The target was a Mor transcription activator domain-containing protein from Alphaproteobacteria, possibly a single domain of the full protein. Its site was mostly helical, with small and hydrophobic side chains lying among charged and polar ones. The binder was a nanobody.

Target sequence: MSEQLSHDLIALLGDGAFIALVEAFGGTRVYIPVTPDADHEIAAAIGTDMAHRLGQRYAPAVLRIPLARAFRARHYRAKGLSNAQIARALGITESGVDKLFARMDDKPVKGSAQLSLDI

Starting nanobody: ELQLVESGGGLVQAGGSLTVSCAASGRTISTYSMGWSRQAPGKERELVAGIAWSDYTNYADTVKGRFTISRDNAKNTLYLQMNSLKPEDTAMYYCAARPIGTPFRGAAYWGQGTQVTVSG

The predicted pose of the binder on its target:
Amino acid sequence: MSEQLSHDLIALLGDGAFIALVEAFGGTRVYIPVTPDADHEIAAAIGTDMAHRLGQRYAPAVLRIPLARAFRARHYRAKGLSNAQIARALGITESGVDKLFARMDDKPVKGSAQLSLDI
Amino acid sequence: ELQLVESGGGLVQAGGSLTVSCAASGRTISTYSMGWSRQAPGKERELVAGIAWSDYTNYADTVKGRFTISRDNAKNTLYLQMNSLKPEDTAMYYCAARPIGTPFRGAAYWGQGTQVTVSG
Repeated sequence: MSEQLSHDLIALLGDGAFIALVEAFGGTRVYIPVTPDADHEIAAAIGTDMAHRLGQRYAPAVLRIPLARAFRARHYRAKGLSNAQIARALGITESGVDKLFARMDDKPVKGSAQLSLDI
Repeated sequence: ELQLVESGGGLVQAGGSLTVSCAASGRTISTYSMGWSRQAPGKERELVAGIAWSDYTNYADTVKGRFTISRDNAKNTLYLQMNSLKPEDTAMYYCAARPIGTPFRGAAYWGQGTQVTVSG
């Protein structure tokens, strides 16, 4: 499932590059070549260093890039974005954003808010 | 509709510095991923630097350590600071923007470009 891929991609790329990848390709299938060059769409989104890491780990493969909505919503909120801005970024309704945050807010954070970013 | 206008290009000696700007109008750039590409005569356009909506930055290997991309959402402007310029950096520099939250990979908005010429 895409949850395992999200965890693997975050570990491989780090939070910033992972979010950039998902912003560019989330919900689509992307071909990962053995040697992505600087012109490749992945390199355009996350840089050649991170594109090379994807190639080393997965190539040759087609990856279905996850949407990672909860992870992205938390990140965008931490940067101060409104629910309307987050909804546009995620391609969902403001009500959907409210539900994402309400689910997070309803569960006590026992010093593990960072661990819940794994989802 | 988003419109992008580059400025700040010019002639500069090798080793010098230059800042190019991209003023956006029609829409705020805060909802876009932005980037700079360049095209030298007779060559294909190449990516120089990108800044994701989340502010993650990336650079072509040929400019890493010399160029810095940044944006000012309050001024609706994207910047490229170019230091330690080389004759190989001579090109037309283009600003590009892509909406976030969409899989439209080819739906970038482009400016008309600003010429940077590095002599020496």

All structures and outcomes were computed, and none was confirmed by experiment. Numbering is sequential along each chain and follows no antibody scheme.

At the start, the binder's CDR2 stretched across the site from target I46 and G47, past A20 and E23, to Y76, L81 and A89. CDR3 reached target F25, T28, E41 and A89, while the framework met target A44 and T48.

The predicted effect of the first trial, S54A in CDR2, on binding was negative. Binder S54 had hydrogen-bonded to target E23 through its backbone, and the variant could not be placed reliably on the target. Alanine has the same backbone, so that contact did not explain the loss.

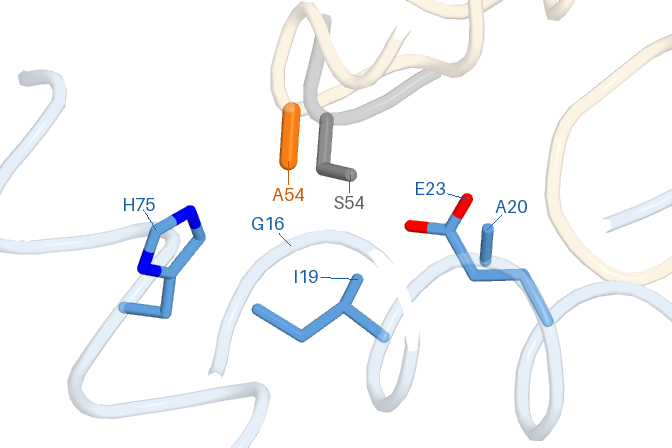
S54A near target I19, A20 and E23, with the old side chain in gray, the new one in orange and target residues in blue. These views use one predicted model apiece and draw its polar contacts as dashes; the text counts only contacts that most of the models share.

Under S54Q/N58D, predicted binding was severely impaired. Binder N58, also in CDR2, had rested against target I46 and G47, and no dependable pose emerged for the variant. A carboxylate may have been unwelcome beside that nonpolar patch, but its effect could not be separated from that of the longer side chain at position 54.

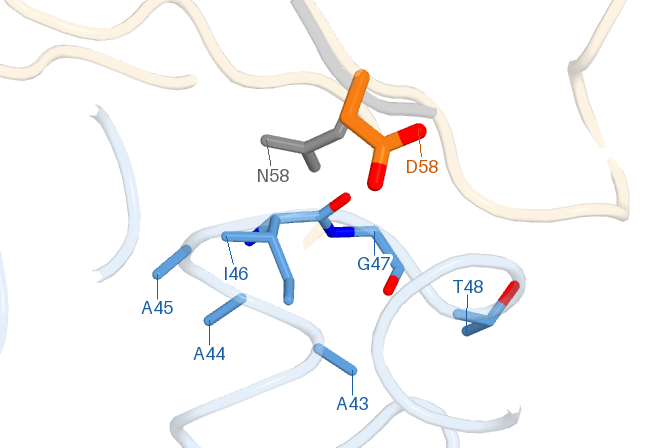
N58D, with the variant laid onto the earlier pose beside target A45, I46 and G47.

Once S33N was made in CDR1, the modelled interaction was strengthened. Serine had only grazed target E23, whereas asparagine hydrogen-bonded to it, probably because its amide extends farther toward the carboxylate. The pose shifted too: binder W53 exchanged its packing against target E23, L81 and A89 for contact with I19 and H75 and a new hydrogen bond to E23. This became the best design so far.

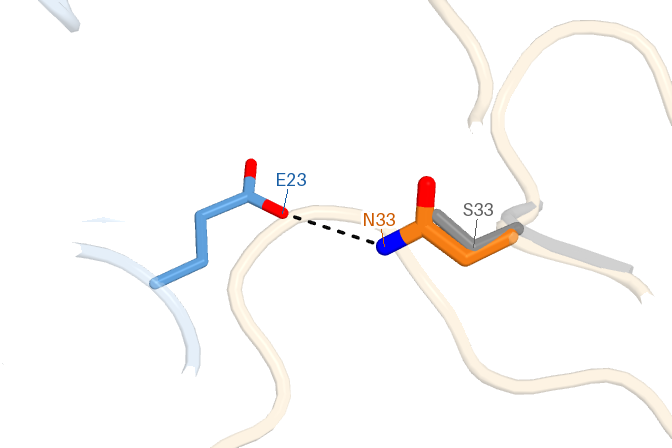
S33N and target E23, with the old binder laid onto the new pose.

Y56H was evaluated next, and this binder was predicted to bind far more weakly than the best design so far. In CDR2, Y56 had covered target G16, A17 and I46 and hydrogen-bonded to the I46 backbone. The histidine variant had no trustworthy pose, perhaps because a smaller, more polar ring could not span that surface.

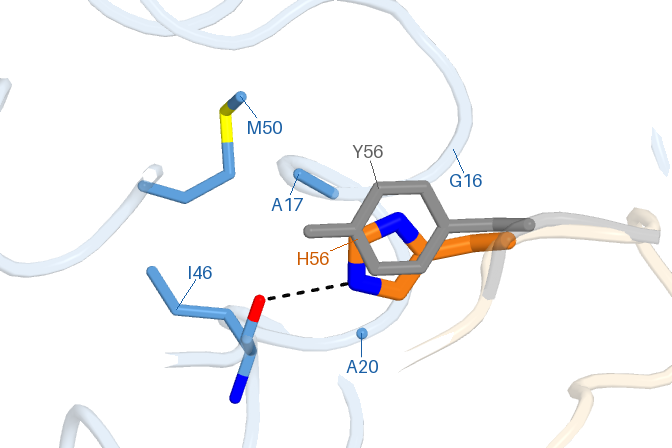
Y56H beside target G16, A17, A20 and I46.

Checked in silico, N58H looked like an upgrade. Asparagine had by now been packing only against target I46. Histidine lay against target A45, I46 and G47 and hydrogen-bonded to the A45 backbone. A flat ring bearing a hydrogen-bond donor plausibly suited this helix end, where backbone carbonyls tend to be exposed. N58H was carried forward with S33N.

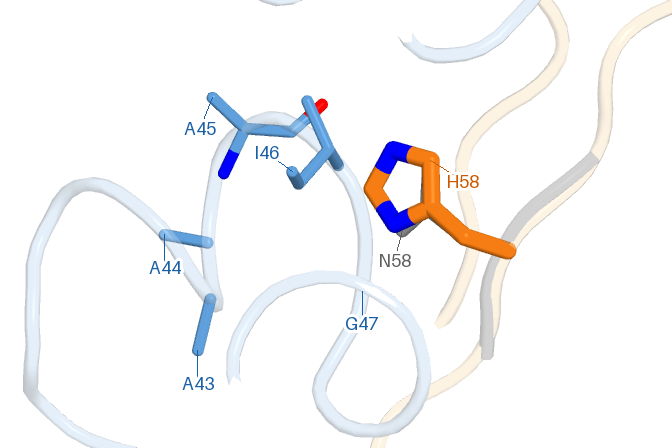
N58H beside target A44, A45, I46 and G47.

The computed effect of W53V/Y56I on binding was strongly negative. Binder W53 had contacted target I19, H75, Y76 and K79 while bonding to E23, and binder Y56 had covered the patch around target G16. With both rings replaced by branched aliphatic side chains, the binder's placement became uncertain. Both substitutions removed surface and a hydrogen-bonding group, so neither could be blamed alone.

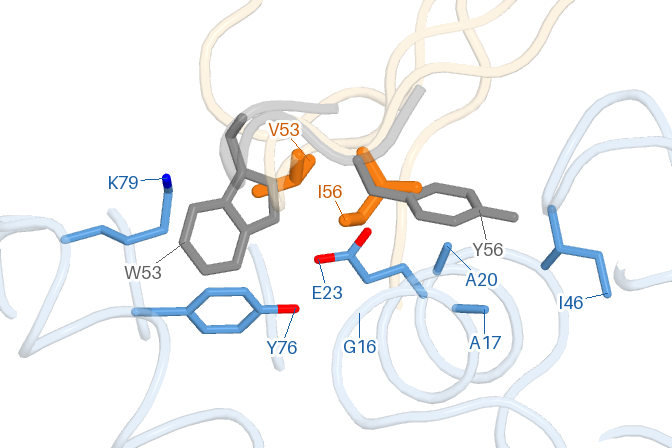
W53V/Y56I among target G16, A17, E23, I46, Y76 and K79.

Predicted binding under Y56W was roughly preserved. Tryptophan kept the packing against target G16, A17 and I46 and added A20, but lost the hydrogen bond to the I46 backbone. Elsewhere, binder W53 left target I19, binder F104 left target A45, and binder D61 approached the like-charged target D49. The tie suggested that a large aromatic face mattered more here than the hydroxyl. The best design so far retained tyrosine.

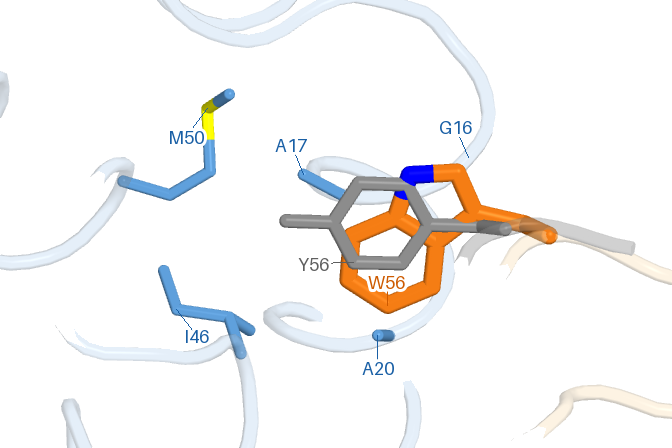
Y56W beside target G16, A17, A20 and I46.

Once T31E/F104A was made, the predicted interaction grew stronger. In CDR1, T31 had leaned on target L81, while E31 hydrogen-bonded to target Q85, whose amide is a natural donor for a carboxylate. In CDR3, A104 gave up the phenylalanine's contacts with target E41, A44 and A45, but kept those with A24 and F25, including a backbone-to-backbone hydrogen bond with A24. The gain could have come from the new bond, the reduced bulk or both. The pair joined S33N/N58H in the best design so far.

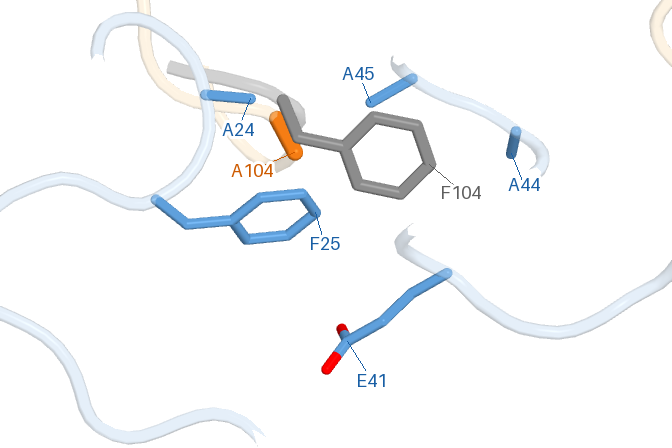
F104A among target A24, F25, E41, A44 and A45.

On evaluation, P103V in CDR3 was expected to bind much more weakly. Proline had only brushed target E23 and A24, and valine made no consistent contact. However, neighboring binder A104 lost its backbone bond to target A24, and binder I100 and L47 came away from target A89 and A44, respectively. Proline's rigidity probably held the loop in a shape that supported these contacts.

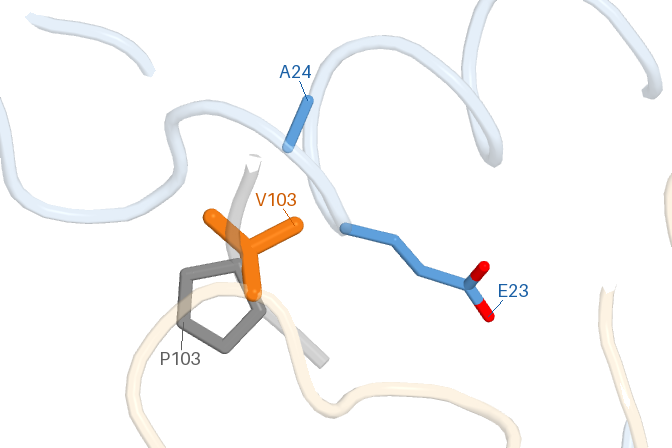
P103V near target E23 and A24.

The reversion H58N, checked computationally, looked like a large downgrade. In the best design so far, the histidine's hydrogen bond now went to the backbone of target A44. Asparagine kept the packing against target I46 and G47 but lacked that bond, which pointed to the bond as histidine's likely advantage.

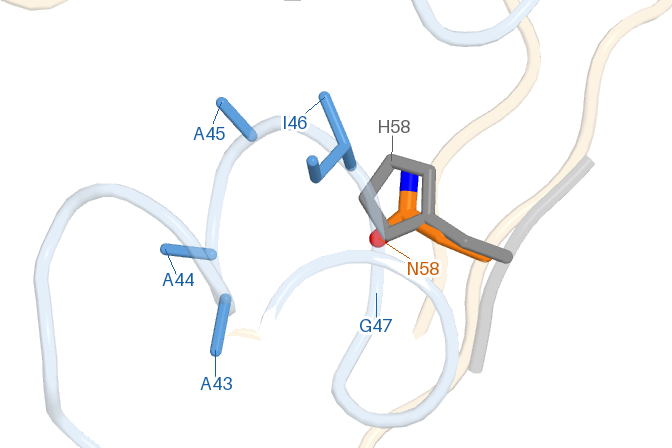
H58N beside target A44, I46 and G47.

H58W had a negative effect on predicted binding. Tryptophan lay against target A44, I46 and G47 without bonding to the backbone. The pose moved, and despite some new packing, binder E31 and N33 lost their hydrogen bonds to target Q85 and E23. Extra ring surface apparently could not replace the fit of histidine.

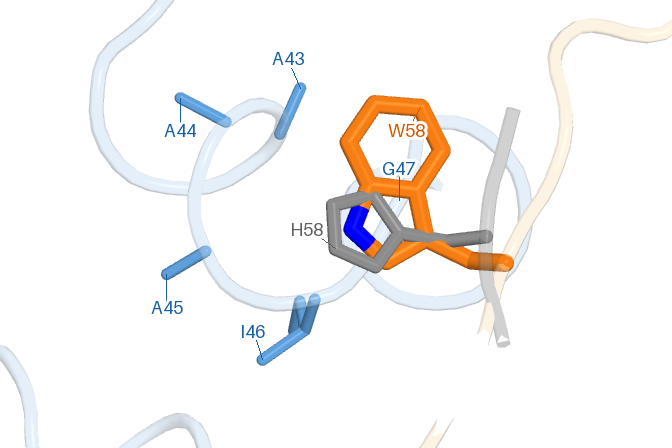
H58W beside target A44, I46 and G47.

Under I29V/S54A, modelled binding was greatly impaired. Neither residue at CDR1 position 29 made lasting contact with the target. Binder S54 had been skimming target G16 and K79, while A54 made a backbone hydrogen bond to target E23 in a shifted pose. The bonds from binder E31 and N33 disappeared, and binder W53 slid from target I19 toward L81. Either substitution might have altered the shape of its loop.

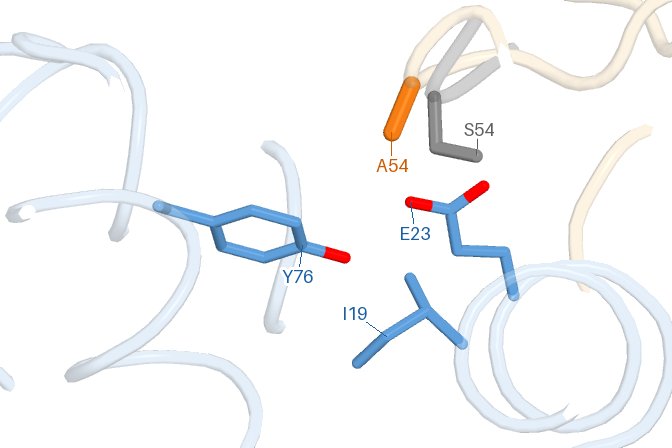
S54A near target I19, E23 and Y76, with the old binder laid onto the new pose.

Once W53L/S54A was made, the predicted interaction was undermined. Leucine touched target Y76 and L81, without tryptophan's broad packing or its hydrogen bond to E23, and binder A54 made only glancing contacts. As the pose shifted, binder E31 lost its bond to target Q85, and binder D61 left target T48 and lay near the like-charged D49. Leucine seemed too small to stand in for the indole, though this trial did not isolate it.

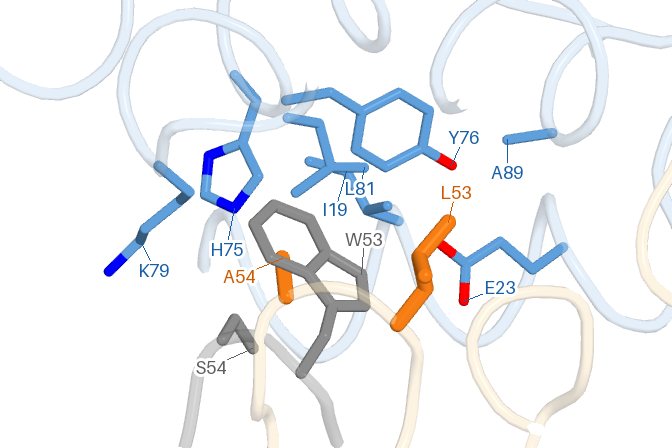
W53L/S54A among target I19, E23, H75, Y76, K79 and L81.

A108L in CDR3 was evaluated, and this binder was predicted to bind far more weakly than the best design so far. Neither side chain engaged the target steadily, and the only contact change was added packing of binder E31 against target Q85. The contacts did not explain the result.

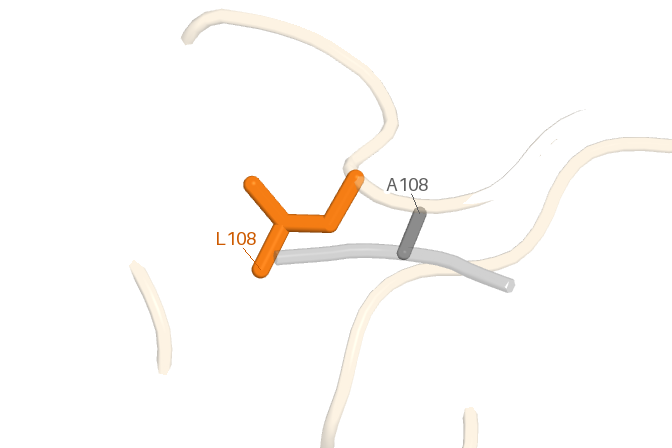
A108L, with no target residue close enough to be drawn.

In silico, I100V/P103G looked like a major downgrade. In CDR3, I100 had nestled against target Y76, L81 and A89, a hydrophobic group well suited to isoleucine. V100 merely grazed target E23, and G103 traded proline's faint contacts for one with target T28. The binder shifted and lost the hydrogen bonds from its E31 and N33. A shorter side chain and a looser loop were both plausible causes.

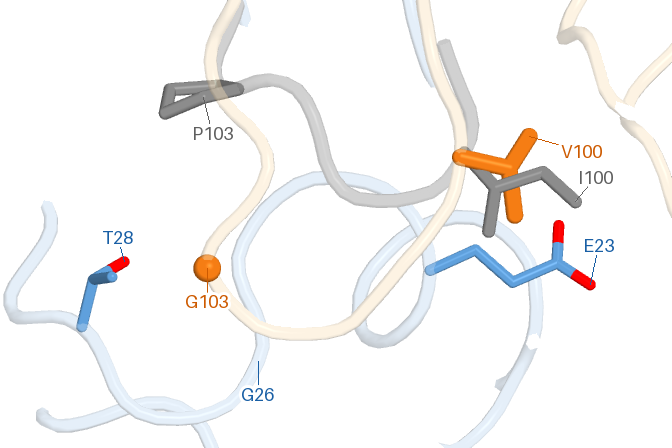
I100V/P103G near target E23, G26 and T28, with the old binder laid onto the new pose.

The effect of W53L alone on computed binding was strongly negative. Leucine packed against target E23 and Y76 but lost I19, H75, K79 and the hydrogen bond to E23. In the altered pose, binder E31, N33 and D61 all lost hydrogen bonds, suggesting that tryptophan helped position the whole interface. Why leucine fared less badly alongside S54A was unclear.

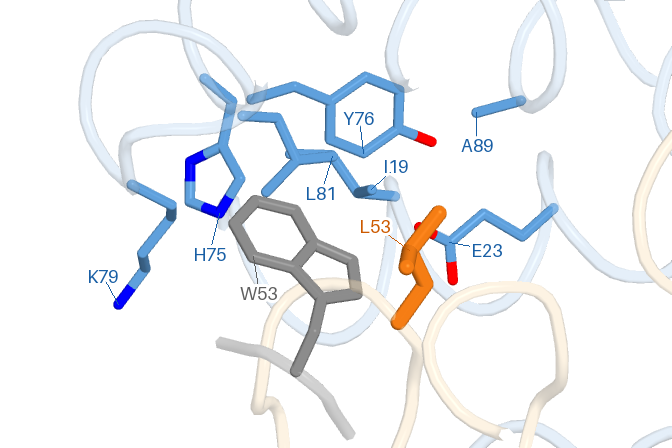
W53L among target I19, E23, H75, Y76 and K79.

Binding under N33S/I100V was predicted to be sharply impaired. Serine lost asparagine's bond to target E23, and valine again failed to fill isoleucine's place, only brushing target E23 and A89. The pose shifted, binder E31 lost its bond to target Q85, and binder W53 returned to its starting partners, target E23, L81 and A89. The earlier gain from S33N implicated the reversion, but I100V was never tested alone.

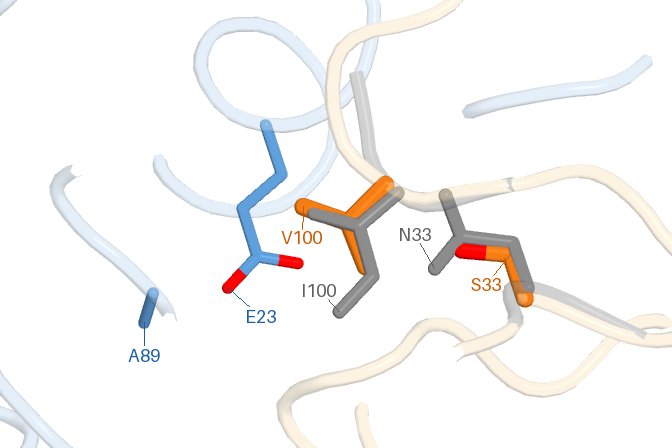
N33S/I100V near target E23 and A89, with the old binder laid onto the new pose.

Once Y56T was made, the modelled interaction was badly undermined. Tyrosine had bridged target G16, A17 and I46 and bonded to the I46 backbone, whereas the threonine variant yielded no reliable pose. A hydroxyl on a short side chain was apparently no substitute for a large ring, consistent with tryptophan being the only tolerated replacement.

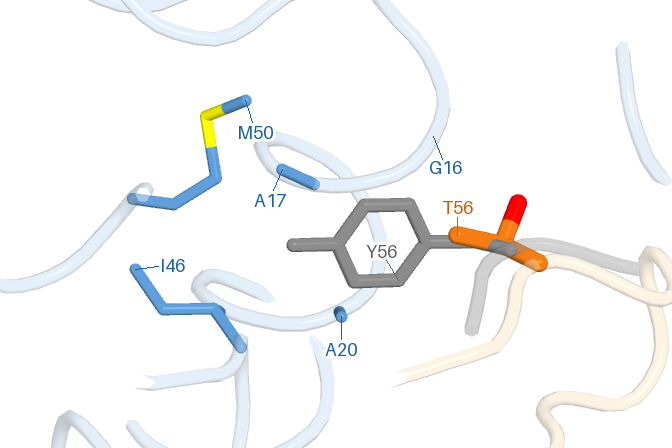
Y56T beside target G16, A17, A20 and I46.

The best design overall was T31E/S33N/N58H/F104A. It was predicted to bind far better than the starting nanobody, and its interface was modelled with confidence.

Final sequence: ELQLVESGGGLVQAGGSLTVSCAASGRTISEYNMGWSRQAPGKERELVAGIAWSDYTHYADTVKGRFTISRDNAKNTLYLQMNSLKPEDTAMYYCAARPIGTPARGAAYWGQGTQVTVSG

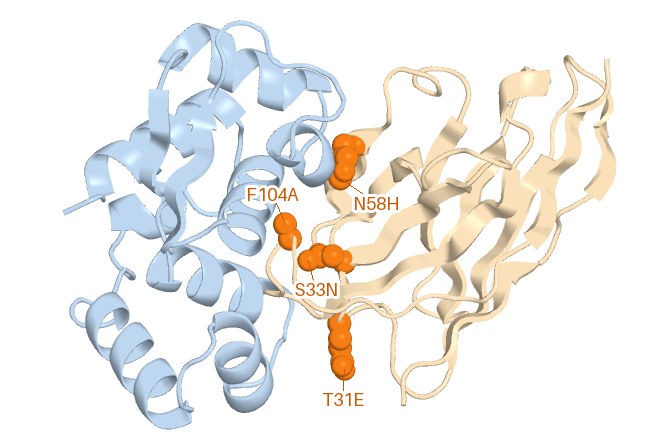
The whole final complex, with the target in pale blue, the binder in pale orange and the side chains that differ from the start as orange spheres.

Against this target, the predictions favored three ring side chains in the binder's CDR2. Position 53 called for tryptophan, spanning target I19, H75, Y76 and K79 while bonding to E23. Position 56 called for a large aromatic, tyrosine or tryptophan, over target G16, A17 and I46. Position 58 did best with histidine, bonding to the target backbone at A44 or A45.

In CDR1, they favored asparagine at 33 as a donor to target E23. Glutamate at 31, facing target Q85, was favored jointly with alanine at CDR3 position 104, whose backbone paired with target A24. Binder I100 supplied hydrophobic contact with target Y76, L81 and A89, and binder P103 appeared to support the loop. The framework contacts were never varied: binder L47 lay on target A44, binder D61 and K64 bonded to target T48, and K64 formed a salt bridge with target D49.

The predictions disfavored smaller side chains at binder positions 53 and 56, asparagine or tryptophan at 58, and every tested variant that replaced S54, I100 or P103. Losses often came with a shifted pose that broke the hydrogen bonds to target E23 and Q85. As P103V and A108L showed, a position with little or no target contact could still be costly to change.